# Side-chain replacements in a nanobody against ribosomal protein uL24

A single phenylalanine was the only aromatic residue in the binding site, where it lay on a strand among methionines, valines and polar side chains. The target was large ribosomal subunit protein uL24 from Leptospiraceae, possibly one domain of it, and the binder was a 118-residue nanobody. All structures were computed rather than measured, as was every verdict on whether a replacement strengthened, weakened or maintained binding.

Target sequence: MAQMEYSKYRRTRLKVGDEVIVVAGKEKGKRGQIMFIDKNKDRVVVQGINRQKRFQRPTQENPQGGVMEVEGTIHISNVMFYDAKSKSGMRVGYRVNPDGSKIRVGRKAGEEKELKEKAEK

Starting nanobody, numbered sequentially rather than by an antibody scheme: QVQLVESGGGLVRPGGSLRLSCAASGSDTIFNLMGWYRQAPGKQRELVARINIYRTPEYADSVKGRFTISRDNAKNAVYLQMNSLKPEDTAVYYCNAVDYSRGPRQYWGQGTQVTVSS

In silico complex, binder last:
């Protein structure tokens, strides 16, 4: 089970900028935007999720130090792409068009919709 | 070295407005998060607002509807429009930036004083 899911998630179709919903654990039901993906460890950083207090010693770059909150990672299996229109999670996949091009799609309960990528600007 | 420089603080009467600005220098990195924290005398530093690289904001409950955060990725800058200011908004406001690409690293400005008083 873990090996099969690990192999599945090494080729994750989630991207930085996607809005996701947490589907397991104590943060279940919370939503946020992916800010960083660590593909080697199958973990993501999602804005507003898994905030951790970190002790930081004063340095020249950060002379104030102290206790600071920053989002930690969560395993990618604990999140799904969130579709705001349907207010639900979707599985992400690709559809190959007749001309050979691929588009990213969300799938839920036999339904499929095209997913557009967010711009950074 | 990364430097965050705040500006726009000052003294204002209740109900007034201020606009804070913060620009980052010394890095080509566009930060994953930029935002504002504040610290009043004798209190812990608290989050006011944060905004990610895609301009999705997050606000403390105490400032929702009154404050608006925005960012300019080309200038590596973040802004806080503070409207309907109250005496309880009085604090030193600190710019913050977070970079996850080299492990989680945070950067802080030196702070700018905001005073809301009659």
């Amino acid at each position: 089970m873990a090996q099969m899911e690990y192999s599945k998630y090494r080729r994750t179709r989630l991207k930085v900028g996607d809005e996701v919903i947490v589907v397991a654990g104590k943060e279940k039901g919370k939503r946020g935007q992916i800010m960083f993906i660590d593909k080697n460890k199958d973990r993501v950083v999602v804005q507003g999720i898994n905030r951790q207090k970190r002790f930081q010693r004063p340095t020249q770059e950060n002379p104030q130090g102290g206790v600071m909150e920053v989002e930690g990672t969560i395993h990618i299996s604990n999140v799904m792409f969130y579709d705001a229109k349907s207010k639900s999670g979707m599985r992400v996949g690709y559809r190959v068009n007749p001309d050979g091009s691929k588009i990213r799609v969300g799938r839920k309960a036999g339904e499929e919709k095209e997913l557009k990528e967010k711009a950074e600007k | 070295q990364v430097q965050l420089v705040e500006s726009g603080g000052g003294l204002v009467r209740p109900g007034g407005s201020l606009r804070l600005s913060c620009a980052a220098s010394g890095s080509d990195t566009i930060f994953n998060l930029m935002g504002w924290y504040r610290q009043a005398p004798g209190k812990q530093r608290e989050l006011v607002a944060r905004i990610n690289i895609y301009r999705t904001p997050e606000y403390a409950d105490s400032v929702k509807g009154r404050f608006t955060i925005s960012r300019d990725n080309a200038k590596n800058a973040v802004y806080l429009q503070m409207n309907s200011l109250k005496p309880e908004d009085t604090a030193v406001y600190y710019c913050n930036a977070v970079d996850y690409s080299r492990g989680p690293r945070q950067y802080w400005g030196q702070g700018t004083q905001v005073t809301v008083s009659s």

Each design was made from the best one so far, called the reference, and compared with it.

## CDR3 and the patch around target F36

The first design carried Y100K in CDR3, and the predicted effect was strongly negative. Binder Y100 had rested against target M35, F36, V45, V70 and E71, with hydrogen bonds to the side chain and backbone of E71. With lysine, the nanobody could not be placed reliably. A flexible, charged chain probably could not substitute for a ring on this largely nonpolar patch, despite the nearby glutamate.

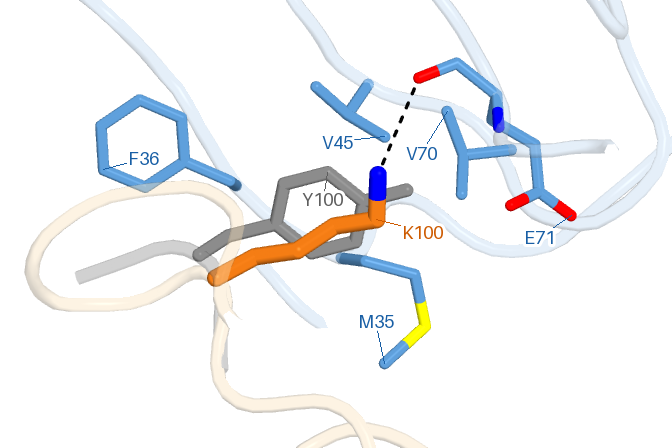
Y100K, with the old side chain in gray, the new one in orange, and target M35, F36, V45, V70 and E71 in blue. Each close-up shows one of several predicted models, with close polar atoms joined by dashes; the text counts only contacts that most of the models share.

P104G, further along CDR3, left predicted binding about the same and was not kept. The proline had only grazed target R54 and V70, and glycine made no lasting contact, so there was apparently little to lose locally. Elsewhere, binder Y54 lost contact with target K118, and binder N73 its hydrogen bond to target E120.

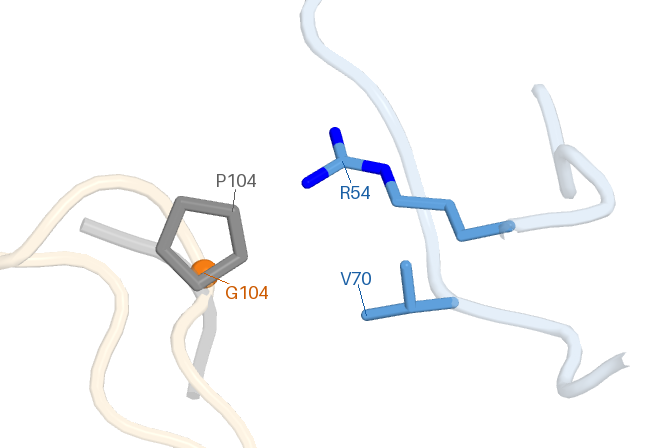
P104G beside target R54 and V70.

A design combining N52L in CDR2 with Y100E was expected to be a much weaker binder. Binder N52 had hydrogen-bonded to target Q33 and Q47, which a leucine side chain cannot do, and glutamate at position 100 would bring a like charge toward target E71. No dependable binding arrangement emerged, and the two effects could not be separated.

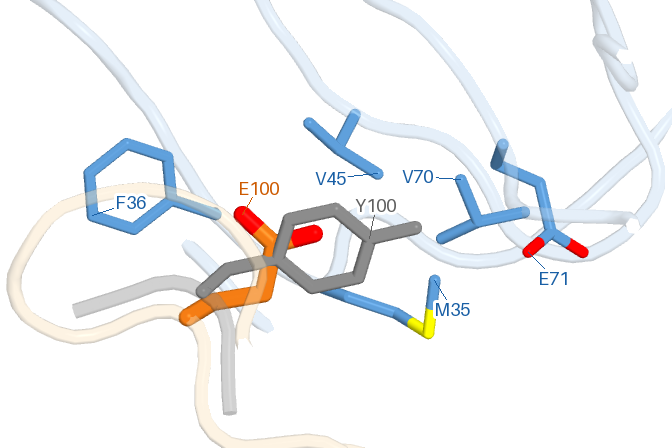
Y100E laid onto the reference pose, with target M35, F36, V45, V70 and E71.

Pairing Y100N with Q106L, both in CDR3, had a strongly negative predicted effect, so the starting nanobody remained the reference. Binder Q106 had merely brushed target Q56, M68, E69 and V70. The new complex was too uncertain to interpret, although losing the extensively packed tyrosine was a plausible cause.

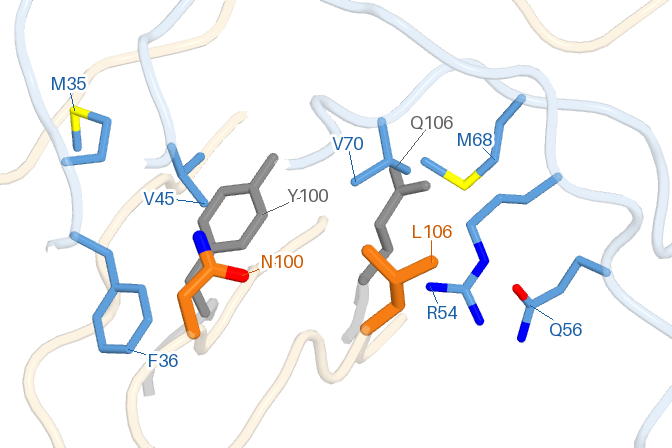
Y100N and Q106L with target M35, F36, V45, R54, Q56, M68 and V70.

For I30T in CDR1 together with Q106L, the predicted effect was positive, and this design became the reference. Neither residue at binder position 30 held a steady contact. L106 settled against target M68, as did binder framework residue Y37, while binder Y100 lost its hydrogen bond to the side chain of target E71. Leucine suits a methionine surface, but neither replacement was tested alone. The result also cast further suspicion on Y100N in the preceding design.

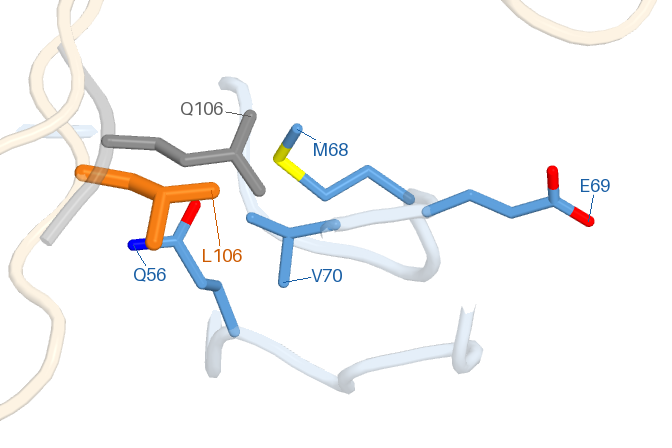
Q106L near target Q56, M68, E69 and V70.

## CDR2 and target Q33, Q47 and R51

With T56S and E58Y in CDR2, the nanobody was expected to be a weaker binder. Binder T56 had hydrogen-bonded to target Q33 and, through its own backbone, to target Q47. Binder E58 had formed a salt bridge with target R51, though it also lay near the like charge of target E71. Serine and tyrosine kept only glancing contacts. The lost polar interactions probably mattered, but each replacement's share was unknown, and neither was retained.

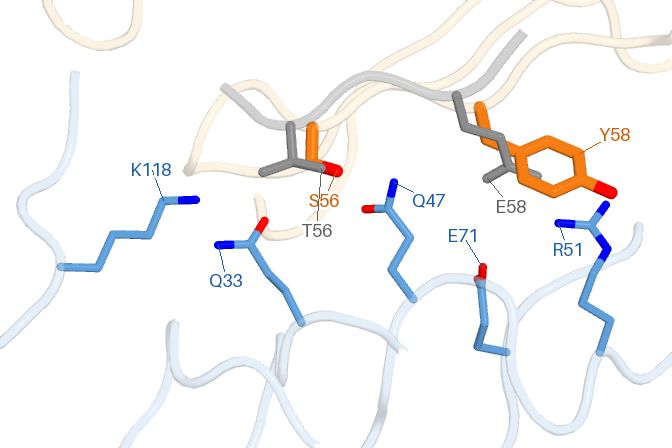
T56S and E58Y with target Q33, Q47, R51, E71 and K118.

N52G, in the same loop, was predicted to be neutral and was not adopted. The asparagine had hydrogen-bonded to target Q33 and Q47 and leaned on M35 and Q47, whereas glycine scarcely reached Q47. Binder Y54 and N73 also lost contacts. The structures did not explain why these losses were tolerated.

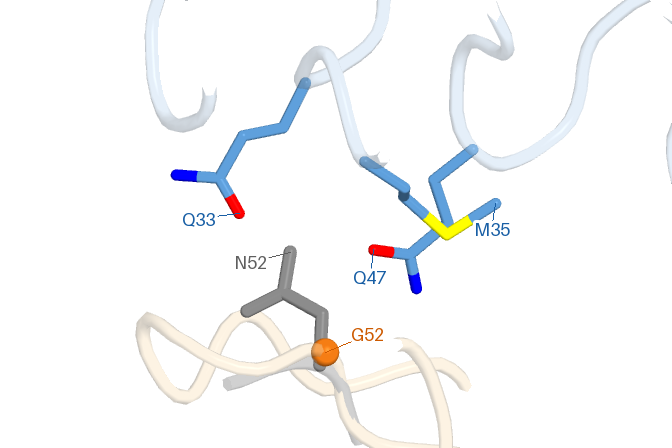
N52G facing target Q33, M35 and Q47.

## CDR3 and the surface around target M68 and V70

L106F in CDR3 gave a design expected to be a stronger binder, which became the reference. Leucine had packed only against target M68. Phenylalanine covered target Q56, G66 and M68, and its backbone hydrogen-bonded to target Q56 and N62. Binder N96 also reached target M68, and binder Y100 regained its bond to the target E71 side chain, although packing on target Q64 and V70 was reduced. The broad ring probably filled this surface better and helped seat the loop.

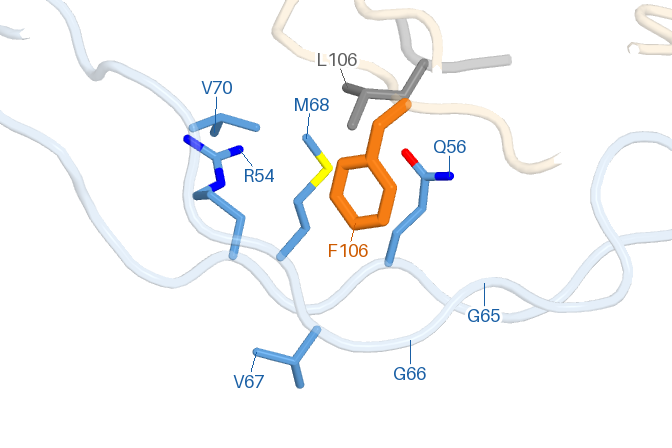
L106F among target R54, Q56, G65, G66, V67, M68 and V70.

The predicted effect of the neighboring replacement Y107E was negative, and it was dropped. Tyrosine had lain against target N62, while glutamate only skimmed target E61. Binder N96, P104 and F106 lost some packing, and new contacts elsewhere evidently did not compensate. Removal of the ring and repulsion from target E61 were both plausible causes.

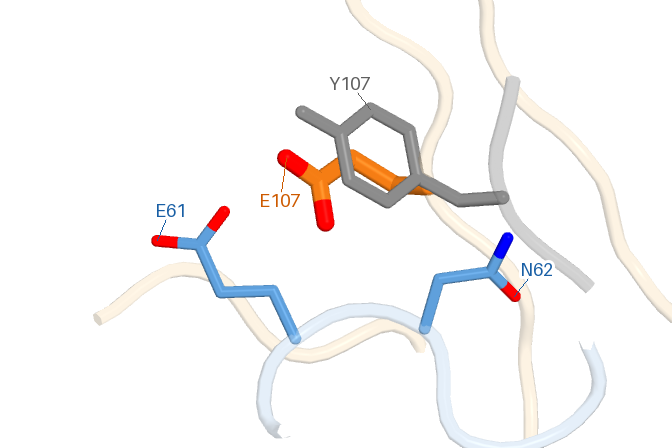
Y107E next to target E61 and N62.

N96I, at the base of CDR3, made no appreciable difference to predicted binding, and the reference stood. Both side chains touched target M68, and binder F106 added a contact with target V67. Greater hydrophobicity near the methionine thus seemed insufficient in itself.

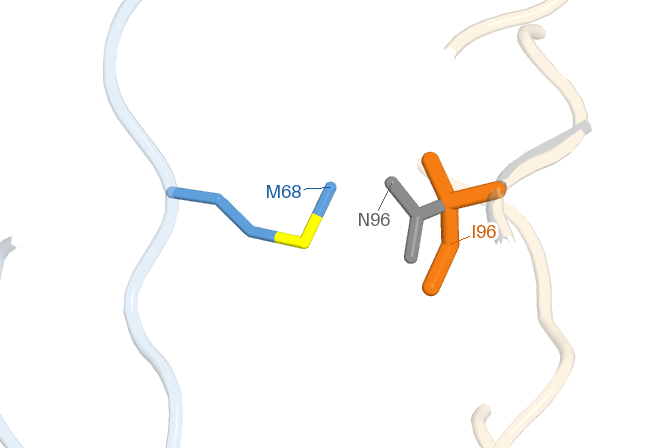
N96I with target M68.

The CDR3 design bearing Y100T and P104V was expected to be a far weaker binder and was set aside. Threonine hardly reached target M35, F36 and V45 and lacked the tyrosine's hydrogen bonds to target E71. Valine packed against target V70, whereas proline had by then lain against target R54. Although the replacements were not separated, the outcome matched those of the other designs lacking Y100.

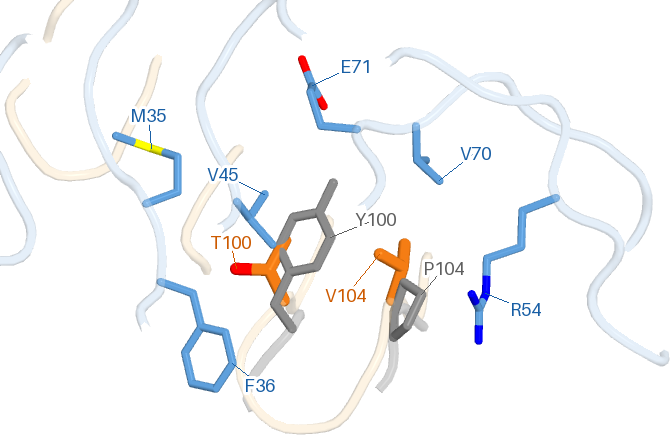
Y100T and P104V with target M35, F36, V45, R54, V70 and E71.

## CDR2 at the target's tail and CDR3 near target Q56

For Y54F in CDR2, the predicted effect was neutral, and tyrosine stayed. Removing the hydroxyl eliminated a hydrogen bond to the backbone of target V16. The ring still lay against target V16, G17, Q33 and E120 and now also met K118 and A119, suggesting that the hydroxyl was dispensable while the packing persisted.

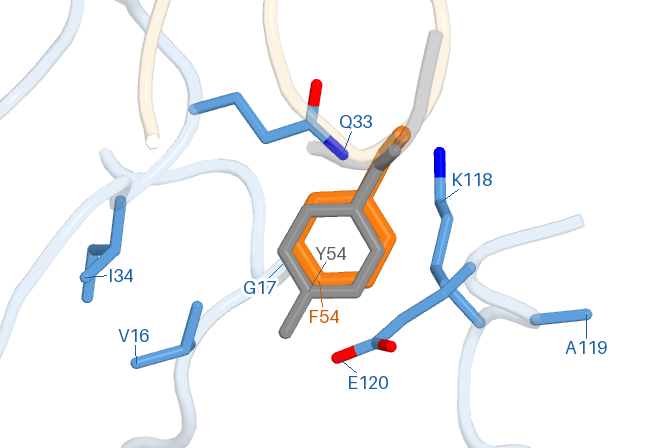
Y54F amid target V16, G17, Q33, I34, K118, A119 and E120.

F106K in CDR3 had a large negative predicted effect, so phenylalanine was retained. Lysine still touched target M68, but the packing on target Q56 and G66 and the backbone hydrogen bonds to Q56 and N62 disappeared. Binder N96 also left target M68, and binder Y100 loosened its hold on target E71. Taken with the earlier designs, this suggested that position 106 needed nonpolar bulk, and a positive charge may have been unwelcome near target R54.

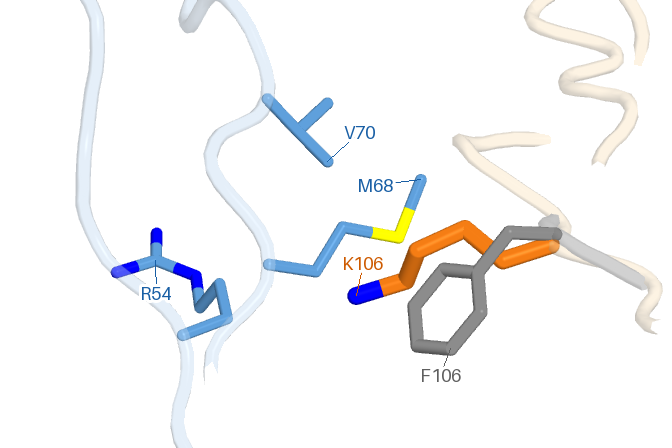
F106K, with the old binder laid onto the new pose, beside target R54, M68 and V70.

The design with I53S in CDR2 was expected to be a stronger binder and took over as the reference. Isoleucine had made no stable contact, whereas serine packed against target E120 and hydrogen-bonded to it. A small hydroxyl donor probably suited this charged tail better than a branched hydrocarbon.

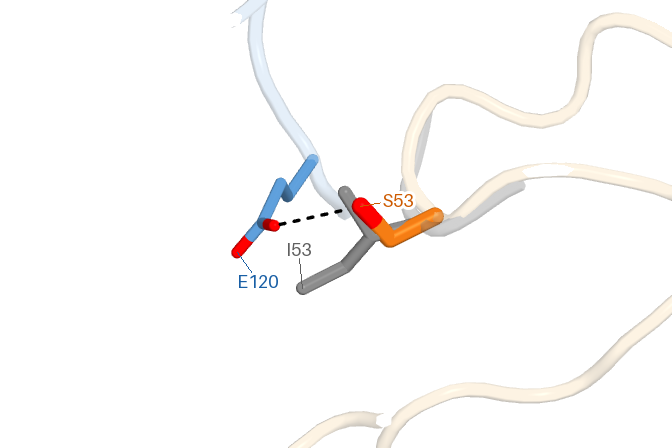
I53S with target E120.

Predicted binding was essentially unchanged by R105V in CDR3, which was not carried forward. The arginine had formed a salt bridge with target E61 in the starting complex, but in the reference it only brushed target Q56, as did valine. Binder Y100 picked up contact with target M35 without evident benefit.

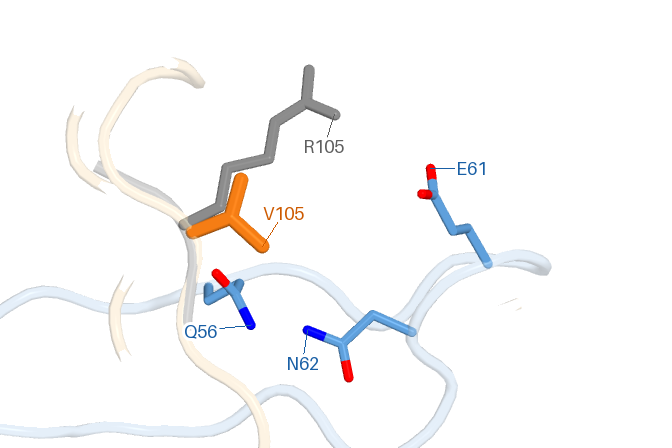
R105V near target Q56, E61 and N62.

Made in this reference, the CDR3 replacement P104G had a neutral predicted effect and was not kept. Proline had grazed target Q56, and glycine lightly touched target R54, Q56 and V70. The backbone of binder G103 gained a hydrogen bond to target R54, and binder Y100 met target M35. Added loop flexibility may have offset these gains.

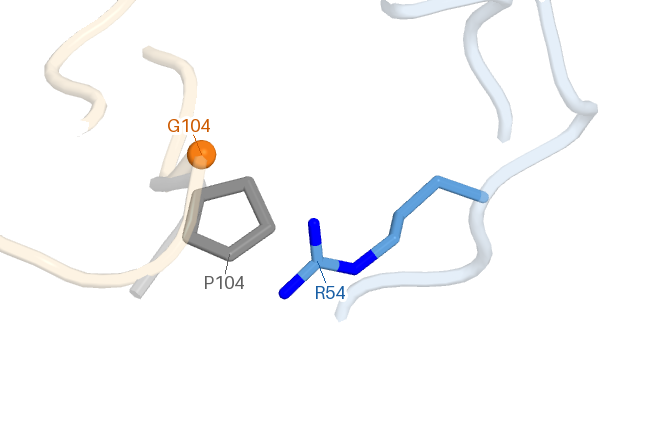
P104G beside target R54.

## The interface as a whole

The best design differed from the start by I30T, I53S and Q106F, the last reached by way of leucine. It was expected to be a much stronger binder than the starting nanobody, and its interface was modelled with confidence.

Final sequence: QVQLVESGGGLVRPGGSLRLSCAASGSDTTFNLMGWYRQAPGKQRELVARINSYRTPEYADSVKGRFTISRDNAKNAVYLQMNSLKPEDTAVYYCNAVDYSRGPRFYWGQGTQVTVSS

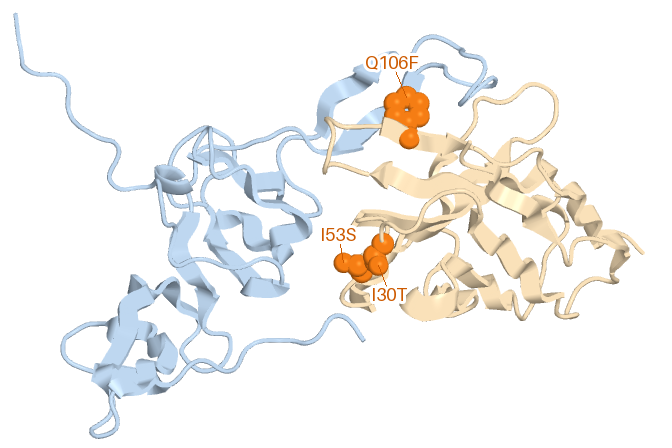
The final complex, with the target in pale blue, the binder in pale orange, and side chains that differ from the start as orange spheres.

The predictions favored aromatic anchors in CDR3: tyrosine at position 100, against target F36, V45 and E71, and phenylalanine at 106, across target Q56, G66 and M68. Binder Y107 supported them at target N62. In CDR2, they favored a small hydrogen-bond donor at 53 for target E120, accepted either tyrosine or phenylalanine at 54, and preferred keeping T56 and E58 as a pair opposite target Q33, Q47 and R51.

Binder positions 96, 104 and 105 tolerated the single replacements tried, and 52 tolerated glycine. The predictions disfavored glutamate at 107 and, most strongly, lysine at 106 and every design that exchanged Y100 for a charged or small polar residue.